# A minibinder on the aromatic face of an Aha1-like domain

Let's begin with a phenylalanine. It sits on a helix near the end of our target, a bacterial protein with an Activator of Hsp90 ATPase homologue 1/2-like C-terminal domain, with more aromatic rings nearby and polar side chains along the same helix. Facing it is a 68-residue minibinder.

Here is the target: MKNQFTASASVQIHASPAKVWQGLTDPNLIKKYFFGTEAISDWKVGSPLHFKGVWEGKEYLDKGTILQVVPEKLFRYNYLSSFSNMEDVPENYANVTYELSHQNGETSLVVTQDNILSDDARKHSEQNWLFILNELKKLLEGA

And here is the starting binder: MSRAERRRRAVRRAKRKARRLLRRLRREGVDEDEAWQRVMEYYKSLLEAEGFEMEQPTYGFGGWIEED

The predicted pose of the binder on its target:
Amino acid sequence: MKNQFTASASVQIHASPAKVWQGLTDPNLIKKYFFGTEAISDWKVGSPLHFKGVWEGKEYLDKGTILQVVPEKLFRYNYLSSFSNMEDVPENYANVTYELSHQNGETSLVVTQDNILSDDARKHSEQNWLFILNELKKLLEGA
Amino acid sequence: MSRAERRRRAVRRAKRKARRLLRRLRREGVDEDEAWQRVMEYYKSLLEAEGFEMEQPTYGFGGWIEED
Repeated sequence: MKNQFTASASVQIHASPAKVWQGLTDPNLIKKYFFGTEAISDWKVGSPLHFKGVWEGKEYLDKGTILQVVPEKLFRYNYLSSFSNMEDVPENYANVTYELSHQNGETSLVVTQDNILSDDARKHSEQNWLFILNELKKLLEGA
Repeated sequence: MSRAERRRRAVRRAKRKARRLLRRLRREGVDEDEAWQRVMEYYKSLLEAEGFEMEQPTYGFGGWIEED
């Protein structure tokens, strides 16, 4: 086991799984809740999923690959942060998984991210994910 | 002044205010996860008030806010 920490965050969104799925896969929506990040992909298994953003005024590009797509239920990708200072080898990529379930007019969205180096990094990653999920909730519910 | 320079100044101001809020919330005994969510929302609102979007906190927002 390379790194043993996994971050997890979840949110309940008063919206259909289709609407939540659109929020996860439409780059125009992603930009609104994901810190202005540009997601670049054709959204097919095996294809690149790159994230382009800005940090302290400088552009960055995080590389990744789509691993699994089950429409409106499961979306999994891996990625390597350009700020990690780790070698660009498969062992250093983290898996991110979105899982959706729907009951009583609400969609439960759970995000997990594995391969985190430390418990402190896990806590910070969970704080970031929870913020992202709450911004997505506001976007989809606040029309 | 350029938009890039205006953004950098706004970020510095917002970071200082966010750090001050975090310290206050910790002194008041607010749950750590809740405190950080409130701090991130506050920071976002400060930047939006000046016409800028919040940048991705690539190193974990907690670490970045606490750095000198």

Every structure and outcome we discuss is computed, plausible but untested by experiment.

That phenylalanine is target F131. The binder lays its second helix across it, then runs a loop past target F35, W55 and F83, and begins its third helix near target H124 and N128. Each step mutates the best design so far, which we call the baseline, and is compared with it.

## The loop and its flanking helices

We start with P57->I + W64->R, and predicted binding is reduced. In the baseline, binder P57 rests on target F35 and makes a backbone hydrogen bond to N128, while binder W64 lies against target W55 and hydrogen-bonds to E56. The variant cannot be placed with confidence, so we have no new contacts to read. Losing either the proline's rigidity or the broad indole ring could be responsible.

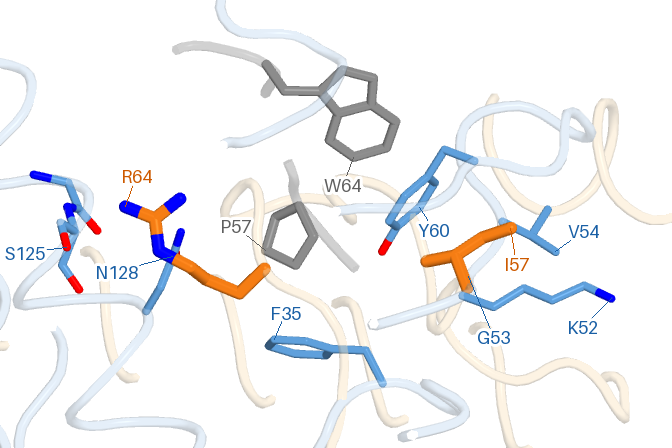
P57->I + W64->R laid onto the earlier pose near target F35, V54, Y60 and N128, with old side chains gray, new ones orange and target residues blue. Dashes in these pictures mark polar contacts in a single prediction; the text counts only contacts that most of the models share.

E41->I + Y59->W is expected to hurt. Binder E41, on the second helix, forms a salt bridge with target K138, although it also sits near the like charge of E135. Binder Y59, in the loop, packs against target W55 and F83. Isoleucine gives up the charge and tryptophan demands more room, but with no reliable pose we cannot tell which matters. We keep the starting design.

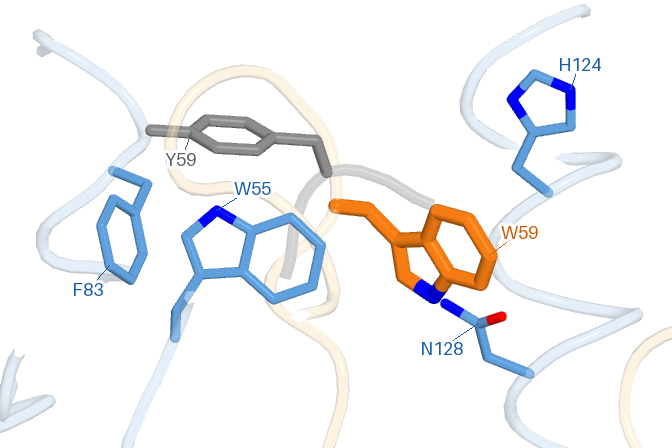
Y59->W laid onto the earlier pose, with target W55, F83, H124 and N128.

With K44->I + Q56->H, predicted binding is essentially unchanged. On the second helix, isoleucine keeps binder K44's contact with target F131 but loses its salt bridge to E135. In the loop, binder Q56 packs against target F34 and F35 and hydrogen-bonds to T37 and Y60, whereas histidine only grazes that area. Perhaps these polar bonds are worth little, or new packing by binder E41 and F61 compensates. The baseline stays.

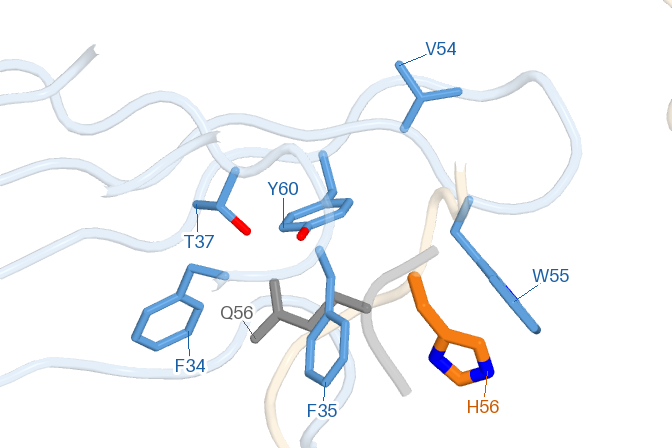
Q56->H beside target F34, F35, T37, W55 and Y60.

## The third helix and the aromatic patch

Next comes G62->S, and predicted binding is greatly improved. Binder G62, in the third helix, hardly reaches target H124. Serine hydrogen-bonds to that histidine, and its backbone bonds to target Q127. Binder T58 also settles against target W55, while binder W36 and W64 lose some packing. A small hydroxyl seems well suited to this polar spot, and replacing a flexible glycine may also steady the helix. This becomes our baseline.

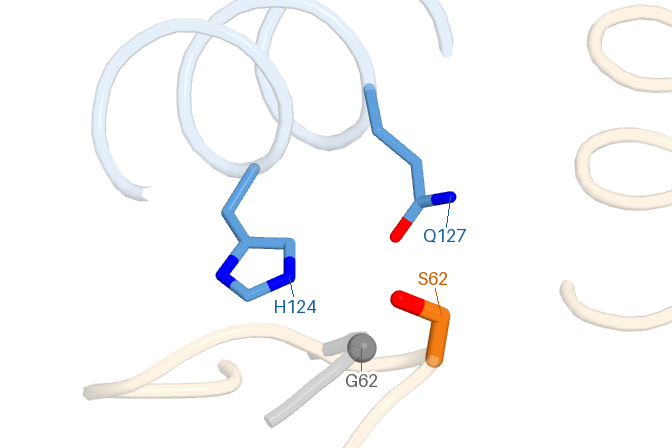
G62->S with target H124 and Q127.

Q37->G + S62->P is expected to hurt badly. Binder Q37 reaches from the second helix to hydrogen-bond with the target backbone at Q127 and F131, and packs against L130 and F131. Glycine removes that whole side chain. Proline at binder 62 removes both the hydroxyl and the backbone NH. No dependable pose emerges, and either mutation could account for it.

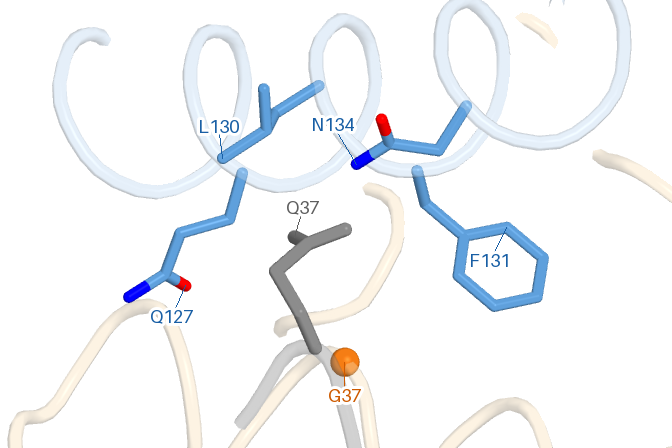
Q37->G with target Q127, L130, F131 and N134.

Now take Q56->M, which improves predicted binding by a wide margin. In the baseline, this loop glutamine touches target F35 and hydrogen-bonds to Y60. Methionine gives up the bond and packs among target F35, F131 and I132. A flexible, nonpolar side chain plausibly fills that greasy pocket better than an amide does. The whole pose shifts too, bringing binder D33 and W36 into contact with target Q127, so the gain may not be purely local. We carry M56 forward.

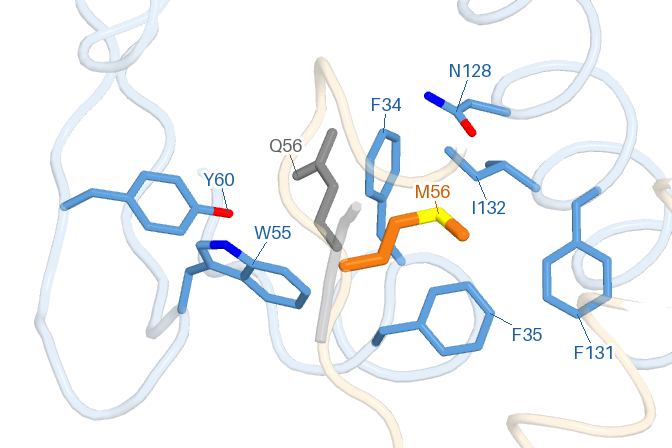
Q56->M among target F35, Y60, F131 and I132.

Does methionine suit another loop position? Y59->M reduces predicted binding. In the current pose, binder Y59 leans on target S81, while methionine makes only a glancing contact with H124. Its neighbors suffer as well: binder P57 leaves target F83, and binder T58 leaves F34. The tyrosine's particular shape may help seat this stretch of loop, so it stays.

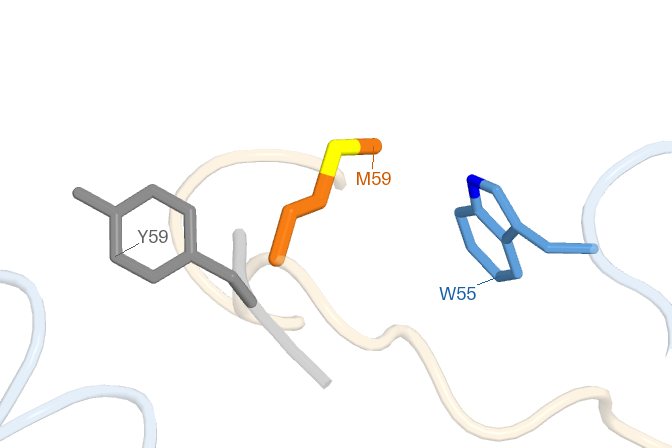
Y59->M near target W55, with the old binder laid onto the new pose.

## The face of the second helix

K44->R makes no real difference to predicted binding. Arginine keeps the salt bridge to target E135 and stays close to the positive K138, but it loses the lysine's packing on target F35. Together with the earlier isoleucine variant, this suggests that binder position 44 is fairly tolerant. We stay with lysine.

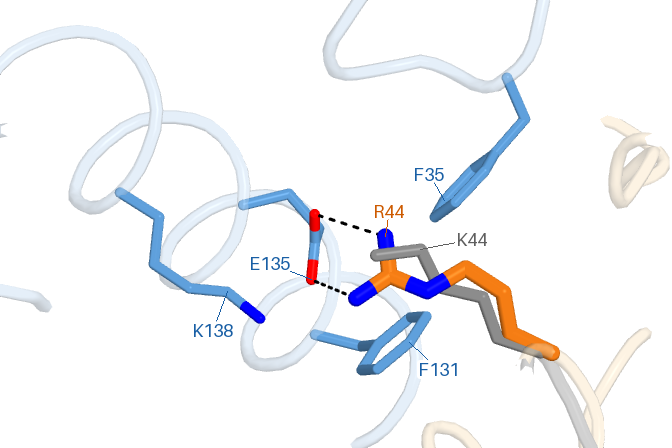
K44->R with target F35, F131, E135 and K138.

For Q37->W + E55->D, predicted binding falls sharply. Tryptophan puts a bulky ring where binder Q37 makes close hydrogen bonds to the target helix. Aspartate shortens binder E55, a loop residue that lies along target V54 and W55. The model finds no convincing placement, so crowding at position 37 is only a guess, and the shorter acid may contribute.

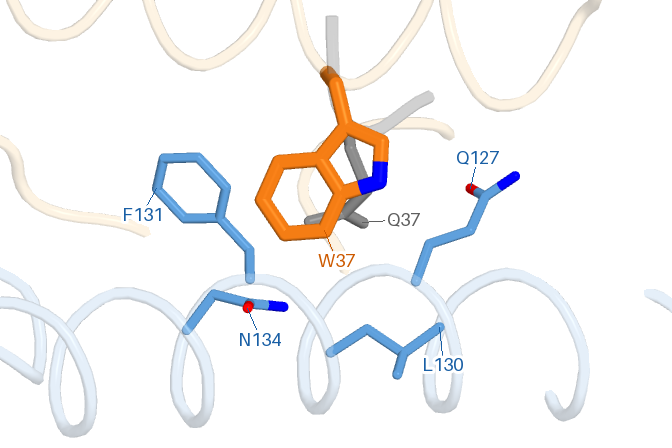
Q37->W with target Q127, L130, F131 and N134.

M40->N, on its own, is expected to hurt severely. Binder M40 extends from the second helix to pack against target Q127, N128 and F131. Asparagine is shorter and polar, and the variant has no trustworthy pose. The likely lesson is that covering target F131 here takes a long, nonpolar side chain.

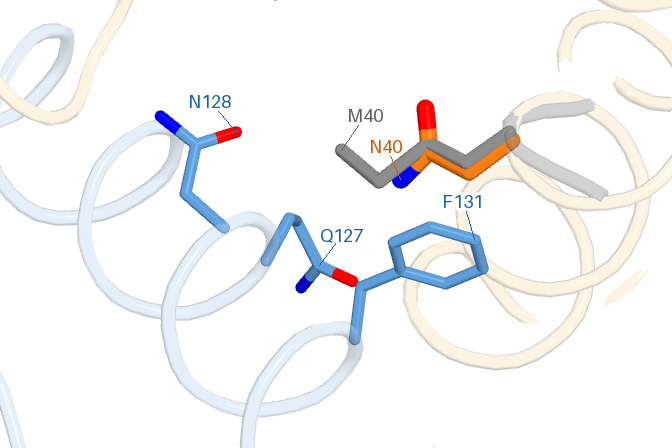
M40->N laid onto the earlier pose, with target Q127, N128 and F131.

## The start of the loop

Predicted binding drops steeply with E55->T + M56->V. Threonine at binder 55 merely brushes target V54 and W55, where the glutamate packs against them. Valine at binder 56 still touches target F35 but no longer packs on F131 or I132. Binder T58 picks up contacts, yet binder Q37 loses its bond to the target F131 backbone. Both new side chains are short and branched near the backbone, so lost reach is a reasonable explanation, though we cannot divide the blame.

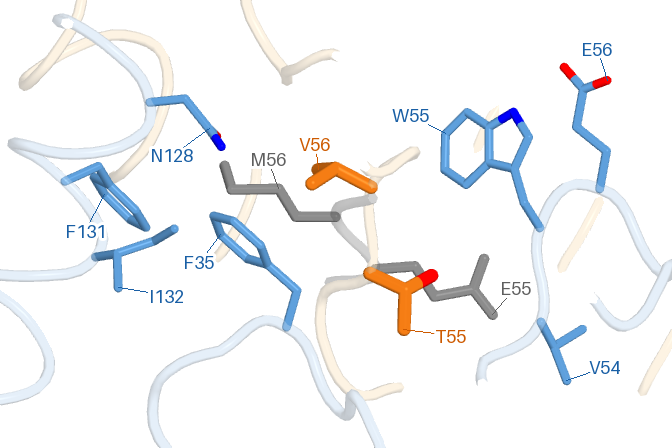
E55->T + M56->V with target F35, V54, W55, F131 and I132.

M54->Y is also expected to hurt a great deal. Here the local contacts do not explain the result, because both binder side chains pack against target F35 and F131. Elsewhere, binder K44 leaves target F35, and binder D33 loses its bond to Q127. Possibly a rigid ring displaces its neighbors where methionine can bend to fit. The baseline keeps M54.

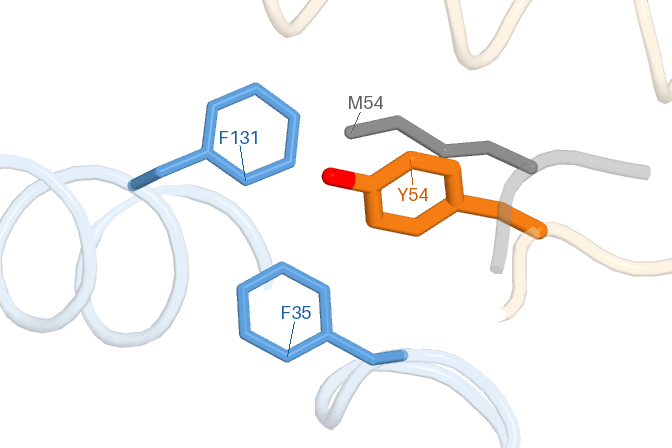
M54->Y against target F35 and F131.

## The target helix and the rim of the site

The mutation Q37->N lowers predicted binding. Asparagine has the same amide on a chain one carbon shorter. It hydrogen-bonds to target N134, but gives up the glutamine's bonds to Q127 and the F131 backbone, along with the packing on L130 and F131. Binder S62 also loses its bond to target H124. With position 37 changed alone, we can infer that the amide needs glutamine's length to reach those partners.

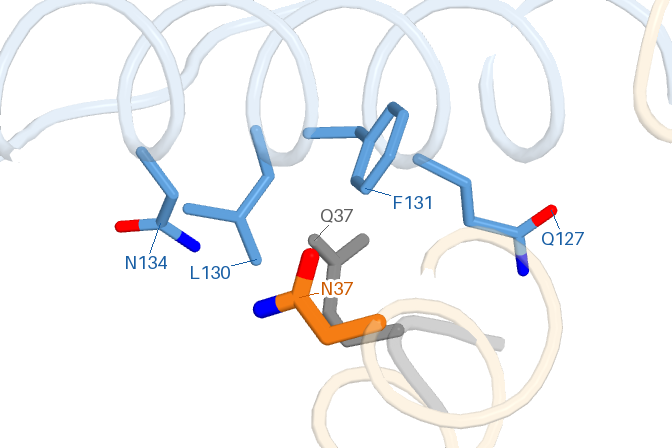
Q37->N with target Q127, L130, F131 and N134.

On the third helix, W64->F is expected to hurt. Phenylalanine still packs against target W55, but it has no ring NH to replace the tryptophan's hydrogen bond to target E56. Binder P57 and T58 lose some packing too. The missing donor or the smaller ring may be the cause, and we retain tryptophan.

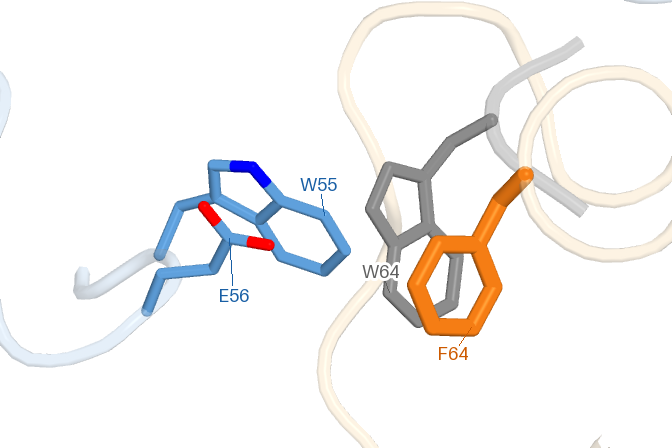
W64->F beside target W55 and E56.

D33->H + G63->E is expected to help. On the second helix, histidine keeps the hydrogen bond that binder D33 makes to target Q127, while removing a negative charge near target E126. On the third helix, binder G63 scarcely touches target H124, and glutamate now packs against it. Binder T58 also gains packing on target Y60 and D62. Better coverage of H124, a steadier helix or less repulsion could each contribute, and neither mutation is tested alone. Both enter the baseline.

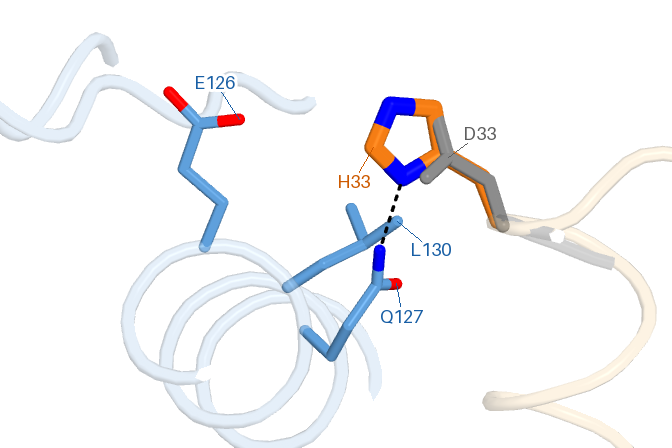
D33->H with target E126, Q127 and L130.

With H33->W + Q37->W, predicted binding is much reduced. Both binder residues hydrogen-bond to target Q127, with Q37 also bonding to the F131 backbone and packing on L130 and F131. Two large rings probably fit poorly against this stretch of helix, although the pose is too uncertain to show it. The baseline stands.

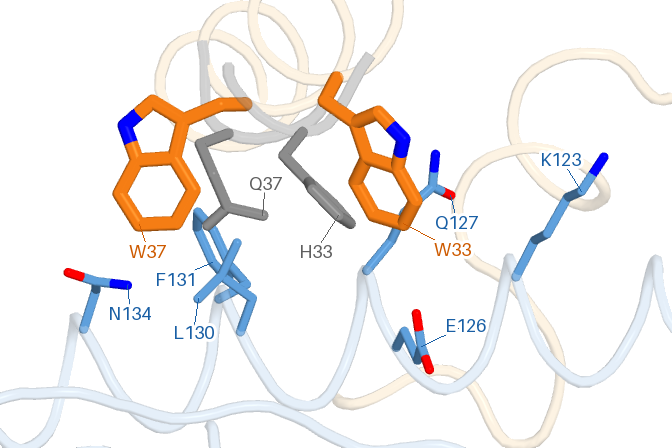
H33->W + Q37->W with target E126, Q127, L130, F131 and N134.

## The interface as a whole

The best design carries D33->H + Q56->M + G62->S + G63->E. Its predicted binding is greatly improved over the start, and its interface is modelled with confidence.

Here is its sequence: MSRAERRRRAVRRAKRKARRLLRRLRREGVDEHEAWQRVMEYYKSLLEAEGFEMEMPTYGFSEWIEED

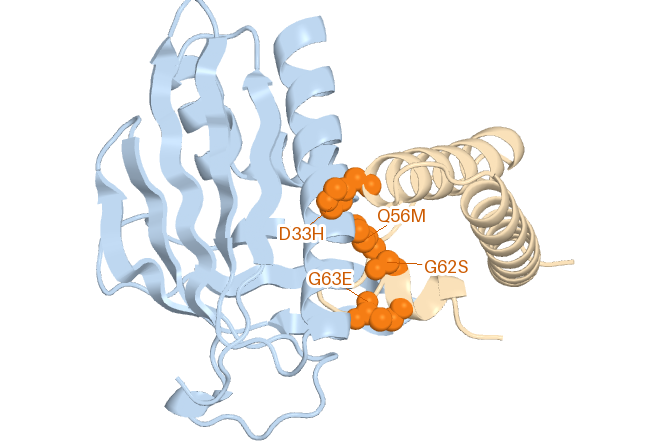
The whole final complex, with the target pale blue, the binder pale orange and the side chains that differ from the start as orange spheres.

So what does this target want? Around target F35, F131 and I132, the predictions favor long, flexible, nonpolar side chains, with methionine at binder positions 40, 54 and 56. They disfavor a short amide at 40 and a tyrosine ring at 54. Short, branched residues at 55 and 56 fare poorly as a pair.

Along the target helix, they favor polar groups of the right length: glutamine at binder 37 to reach the backbone, and serine at 62 beside target H124. Every variant that replaces Q37 has reduced predicted binding, though only asparagine is tried alone. Histidine at 33 and glutamate at 63 are favored together.

Toward target W55 and F83, the predictions favor keeping binder Y59 and W64, while position 44 appears to allow some freedom. The modelled ideal is a pliable hydrophobic center bordered by well-placed hydrogen bonds, without extra bulk against the target helix.